Q: The target is a DUF4258 domain-containing protein from the DPANN group, possibly just one domain of it: MIELKIEFSKHAKQRMIEREIKFEYIQETIEFPGYTIKNNGKTEAHKNIGNKNLKVVYINEHNFINVVTVIWK

The starting binder is a nanobody: EVQLVESGGGLVQPGGSLTLSCAASGSSLDAYIAAWYRQAPGKKRELVAGISISGRIYYADSVKGRFTISRDNAKNSVYLQMNSLRAEDTAVYYCAVTGLRDLGDDHWGQGTLVTVSS

Where do they meet?

A: The site takes in the target's N-terminal stretch, a helix bearing Glu28 and Glu31, the loop at Phe32 and Pro33, and strands carrying Tyr58, Asn60 and Ile65. Numbering is sequential along each chain, not an antibody scheme, and both chains have a Tyr58. All structures and binding outcomes here are computed, and none has been measured.

Q: The first round makes I53D and R56L in the binder's CDR2. Ile53 rests against target Ile2, and Arg56 forms a salt bridge with target Glu31. Is the pair neutral for binding?

A: No, it is predicted to be very detrimental, so the start remains the incumbent. The variant has no reliable pose. Placing a charge beside a hydrophobic residue and removing a salt bridge could each be responsible.

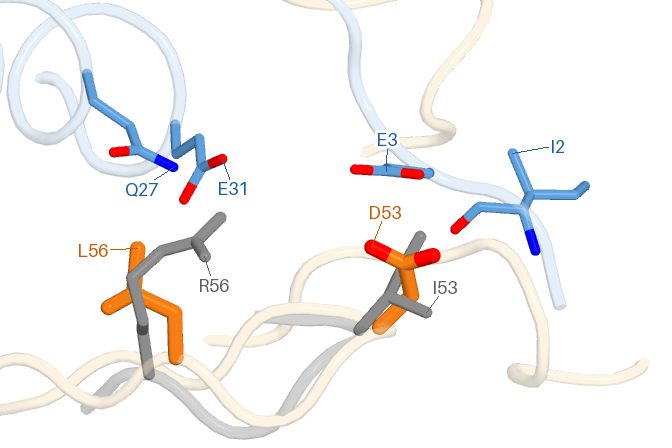
I53D and R56L near target Ile2, Glu3, Gln27 and Glu31, with old side chains gray, new ones orange and target residues blue. The close-ups each come from a single predicted structure, whose polar contacts are dashed; the discussion ignores those that don't recur across predictions.

Q: Next come G50Y and Y58I in CDR2. Gly50 grazes target Phe32, while binder Tyr58 lies against target Glu28, Phe32 and Lys47. Does this variant outperform the incumbent?

A: No, it is predicted to underperform badly, with no convincing placement on the target. Tyrosine may crowd target Phe32, and isoleucine lacks the broad ring that lay against it.

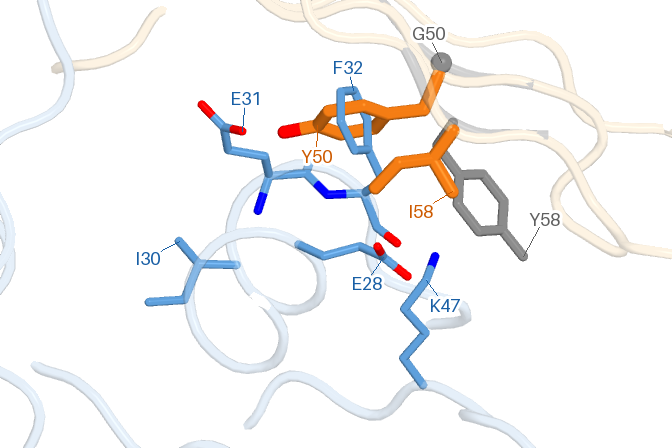
G50Y and Y58I overlaid on the incumbent's pose, near target Glu28, Phe32 and Lys47.

Q: In CDR3, Arg101 makes a backbone hydrogen bond to target Asn60, and Leu103 nestles among target Leu4, Tyr58 and Ile65. Are R101D and L103D likely to hurt the interaction?

A: Yes, the predicted harm is large, and the binding mode becomes uncertain. Burying aspartate in that hydrophobic patch is a plausible cause, though the charge reversal at 101 may contribute.

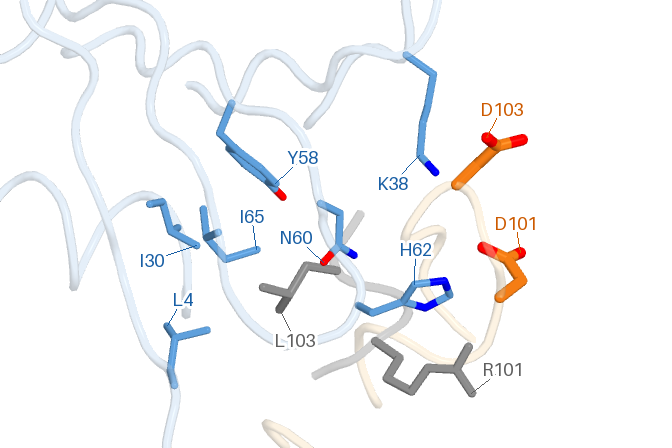
R101D and L103D overlaid on the incumbent's pose, near target Leu4, Tyr58, Asn60 and Ile65.

Q: R56H and Y58H replace the binder's bridge to target Glu31 and its ring against target Phe32. Do they cost anything?

A: Yes, much of the predicted binding is lost, and no dependable complex emerges. Histidine is shorter than arginine and mostly uncharged, and it offers less surface than tyrosine, so both contacts probably suffer.

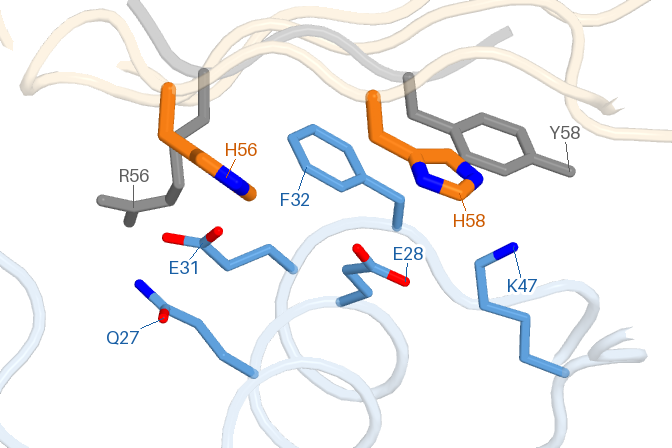
R56H and Y58H beside target Glu28, Glu31, Phe32 and Lys47.

Q: What about L103I alone, where the binder's leucine meets target Leu4, Tyr58 and Ile65? Is that neutral?

A: Yes, it is predicted to be about neutral, and the incumbent stays. Ile103 keeps those partners and adds a backbone hydrogen bond to target Asn60. Binder Arg101 and Gly104 gain hydrogen bonds to target Asn63 and Lys38, respectively, without evident benefit. The patch seems to accept either isomer.

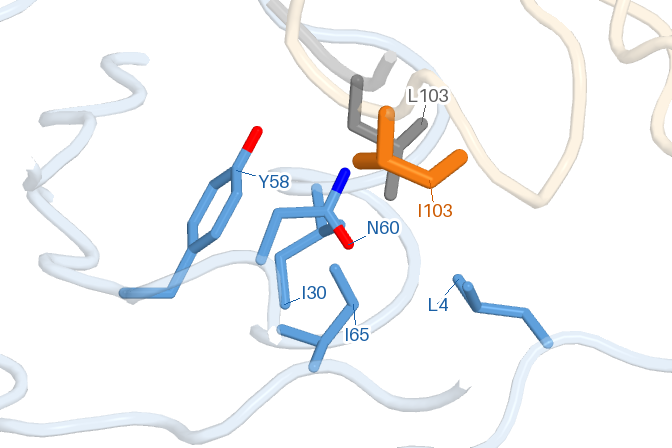
L103I among target Leu4, Tyr58, Asn60 and Ile65.

Q: G50T changes only the binder glycine that brushes target Phe32. Is it fair to say this beats the incumbent?

A: No, its modelled binding is far worse, with no trustworthy pose. Even a modest side chain may be too much here, which suggests that glycine leaves room for target Phe32.

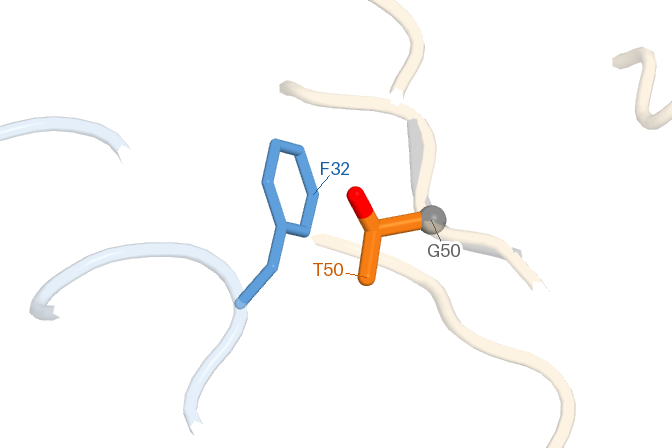
G50T overlaid on the incumbent's pose, beside target Phe32.

Q: The next round pairs Y58E with G104I. Binder Tyr58 meets target Glu28, Phe32 and Lys47, and Gly104 in CDR3 skims target Thr36, Lys38, Thr43 and Tyr58. Is harm likely?

A: Yes, severe harm is predicted, and the binder cannot be placed reliably. Glutamate gives up the ring and may repel target Glu28, while isoleucine may crowd the target's strands. Their effects cannot be separated.

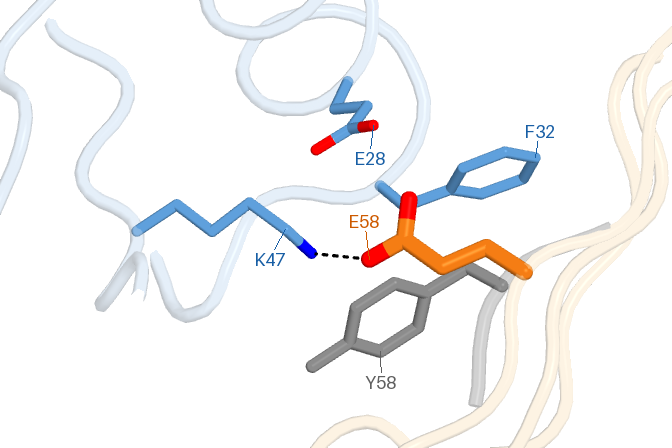
Y58E near target Glu28, Phe32 and Lys47.

Q: Y58L alone replaces that same binder ring against target Glu28, Phe32 and Lys47. Is there a cost?

A: Yes, predicted binding falls, so the start is still the incumbent. Leu58 keeps contact with target Glu28 and Phe32 but loses Lys47. Hydrophobicity apparently does part of the job, with tyrosine's reach and flat face adding more.

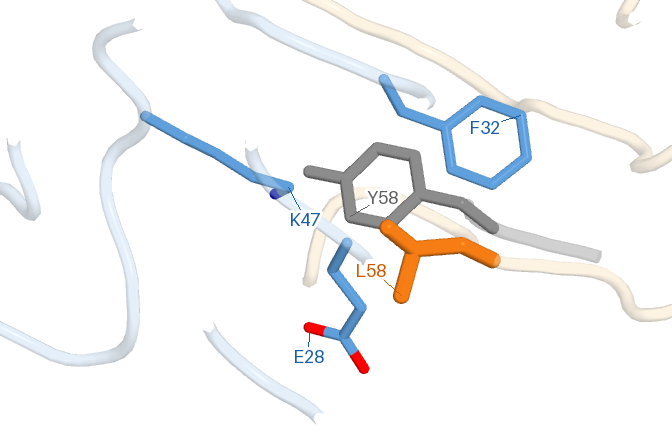
Y58L near target Glu28, Phe32 and Lys47.

Q: Now take S54V and D102N. Ser54 in CDR2 has no consistent partner, and Asp102 in CDR3 only grazes target Asn60. Is this a neutral change?

A: No, it is predicted to be beneficial, and both edits enter the incumbent. Val54 now leans on target Met1, while Asn102 still just brushes Asn60. The new hydrophobic contact may explain the gain, but so might removing a negative charge.

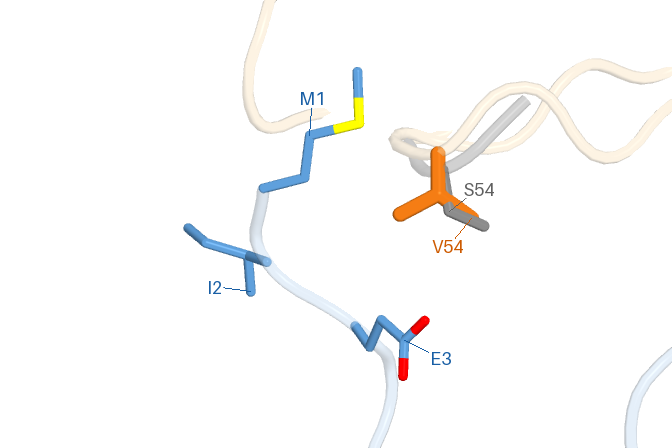
S54V beside target Met1, Ile2 and Glu3.

Q: On that background come D30S and L103I. Asp30 in CDR1 makes no lasting contact. Leu103 sits in its hydrophobic patch, now with backbone hydrogen bonds to target Tyr58 and Asn60. Does the variant outperform the incumbent?

A: It does in the predictions, and both edits carry forward. Ser30 has no steady partner either, and Ile103 keeps leucine's contacts, so the contacts do not explain the gain. L103I was neutral earlier, but on another background, so neither edit can take the credit.

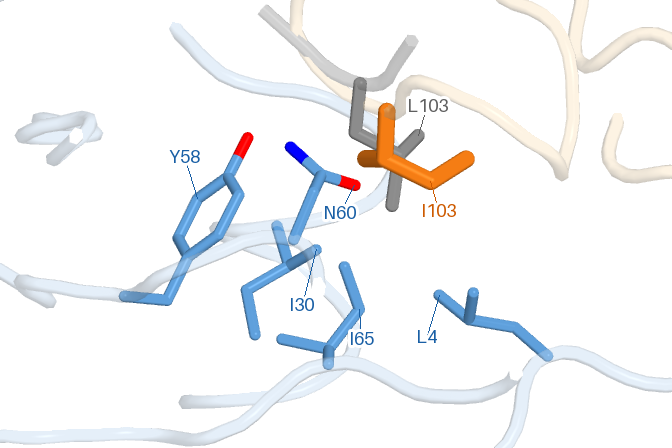
L103I with target Leu4, Ile30, Tyr58, Asn60 and Ile65.

Q: Binder Arg56 now forms salt bridges with both Glu3 and Glu31 of the target. Is R56E likely to hurt?

A: Yes, it is expected to hurt greatly, and it is dropped. No credible pose remains, probably because a negative charge between two glutamates turns attraction into repulsion.

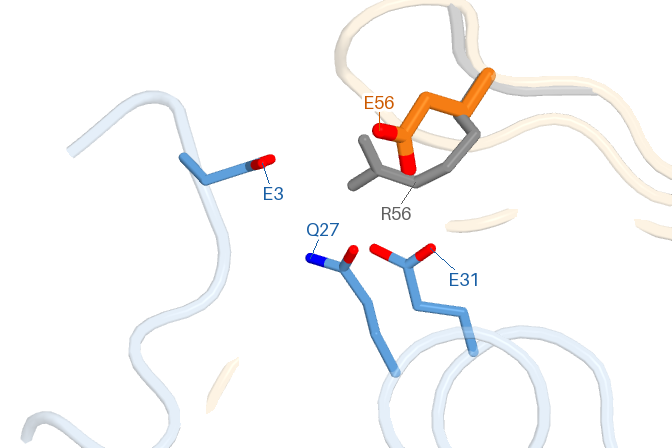
R56E overlaid on the incumbent's pose, near target Glu3, Gln27 and Glu31.

Q: In the incumbent, Ile53 makes only glancing contact with target Ile2. Does I53T cost anything?

A: No, it gains predicted binding and becomes the incumbent. Thr53 hydrogen-bonds to the backbone of target Ile2. Threonine keeps a branched shape but adds a hydroxyl, which seems to suit this exposed backbone better than hydrocarbon does.

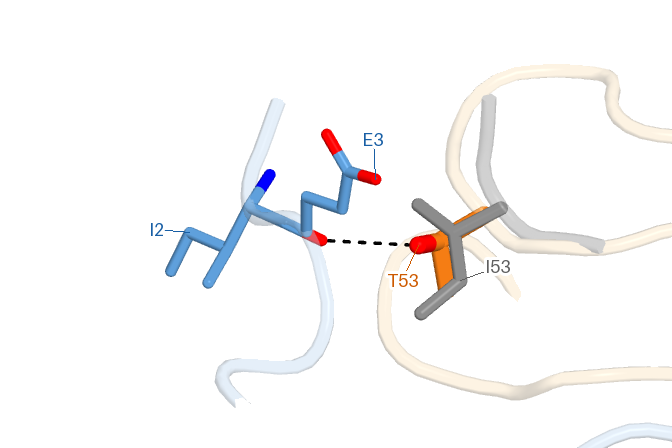
I53T beside target Ile2 and Glu3.

Q: T53I and I103L restore two starting residues. Thr53 holds that backbone bond, and Ile103 contacts target Leu4, Tyr58 and Ile65, with backbone bonds to Tyr58 and Asn60. Is going back neutral?

A: No, it is computed to be detrimental, and the incumbent stands. Ile53 rests on target Ile2 without the hydrogen bond, and Leu103 loses the backbone bond to target Tyr58. The links from binder Arg56 to target Glu3 and from binder Asn102 to target Asn60 also disappear. The previous round suggests that losing threonine explains at least part of this.

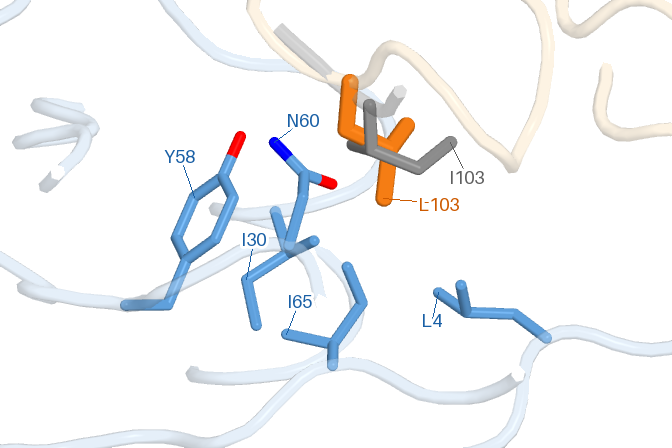
I103L among target Leu4, Tyr58, Asn60 and Ile65.

Q: Leu100 in CDR3 lies against target Ile2 and Leu4. Does L100I do better than the incumbent?

A: No, predicted performance is on par, so leucine stays. Ile100 keeps both partners and also touches target Glu3, while binder Arg101 gains a hydrogen bond to target Asn63. Either side chain seems to cover this surface adequately.

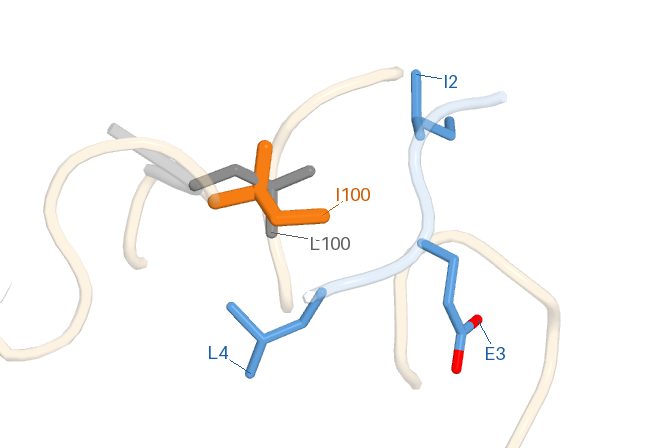
L100I beside target Ile2, Glu3 and Leu4.

Q: Binder Arg56 bridges target Glu3 and Glu31 and leans on Gln27, while binder Asn102 hydrogen-bonds to target Asn60. Are R56K and N102D likely to hurt?

A: Yes, the predicted loss is large, and neither is kept. Lys56 merely skims target Gln27, Glu31 and Phe32, and Asp102 grazes target Asn60 and His62. Binder Ile103 loses its backbone bond to target Tyr58, and new contacts from binder Leu100 and Arg101 do not compensate. Lysine probably cannot span two glutamates as arginine's forked tip does, though N102D may share the blame.

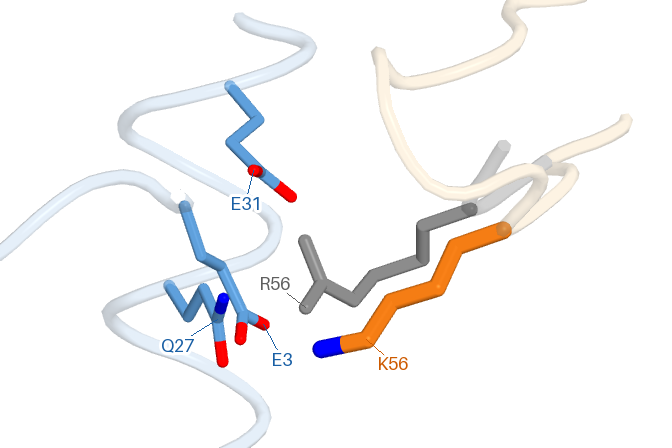
R56K near target Glu3, Gln27 and Glu31.

Q: G50E and Y58R change the binder's glycine near target Phe32 and its tyrosine against target Glu28, Phe32 and Lys47. Do they cost any binding?

A: Yes, predicted binding drops steeply, with no well-defined complex, and the incumbent stays. Glutamate may not fit beside target Phe32, and arginine gives up the ring while bringing positive charge near target Lys47.

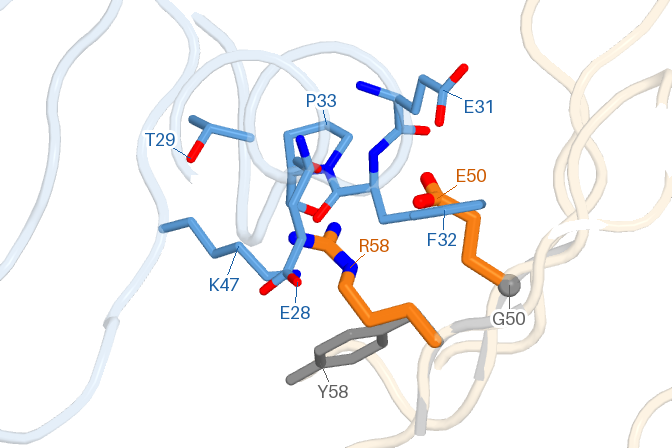
G50E and Y58R overlaid on the incumbent's pose, near target Glu28, Phe32 and Lys47.

Q: Which design comes out best overall?

A: The one carrying D30S, I53T, S54V, D102N and L103I, which has a confidently modelled interface and is predicted to bind far better than the start: EVQLVESGGGLVQPGGSLTLSCAASGSSLSAYIAAWYRQAPGKKRELVAGISTVGRIYYADSVKGRFTISRDNAKNSVYLQMNSLRAEDTAVYYCAVTGLRNIGDDHWGQGTLVTVSS

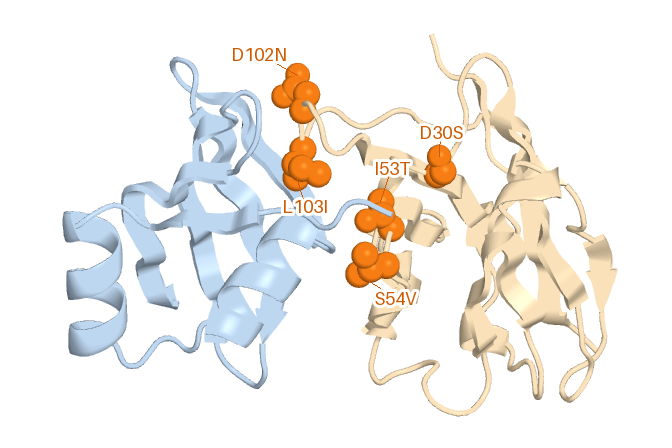
The whole final complex, with the target pale blue, the binder pale orange and side chains that differ from the start as orange spheres.

Q: So what does this target want from a binder?

A: The predictions favor arginine at binder position 56, pairing with target Glu3 and Glu31. Around target Phe32, they favor tyrosine at binder position 58 and glycine at 50. Binder Ile33 and Leu47 also flank that ring, and binder Tyr37 bonds to the backbone of target Pro33, though no edit tests these.

Along the target's N-terminus, they favor threonine at binder position 53, with a hydroxyl for the backbone of target Ile2. In CDR3, leucine or isoleucine at 100 and 103 covers the hydrophobic surface around target Leu4. Binder Val54 against target Met1 and binder Asn102 beside target Asn60 are supported only as a pair.

The predictions argue against reversing the charge at binder position 56, enlarging Gly50 or trading the ring at 58 for leucine. Acidic residues at 53, 58 and 103, and even lysine at 56, also look risky, although each appears only alongside another edit.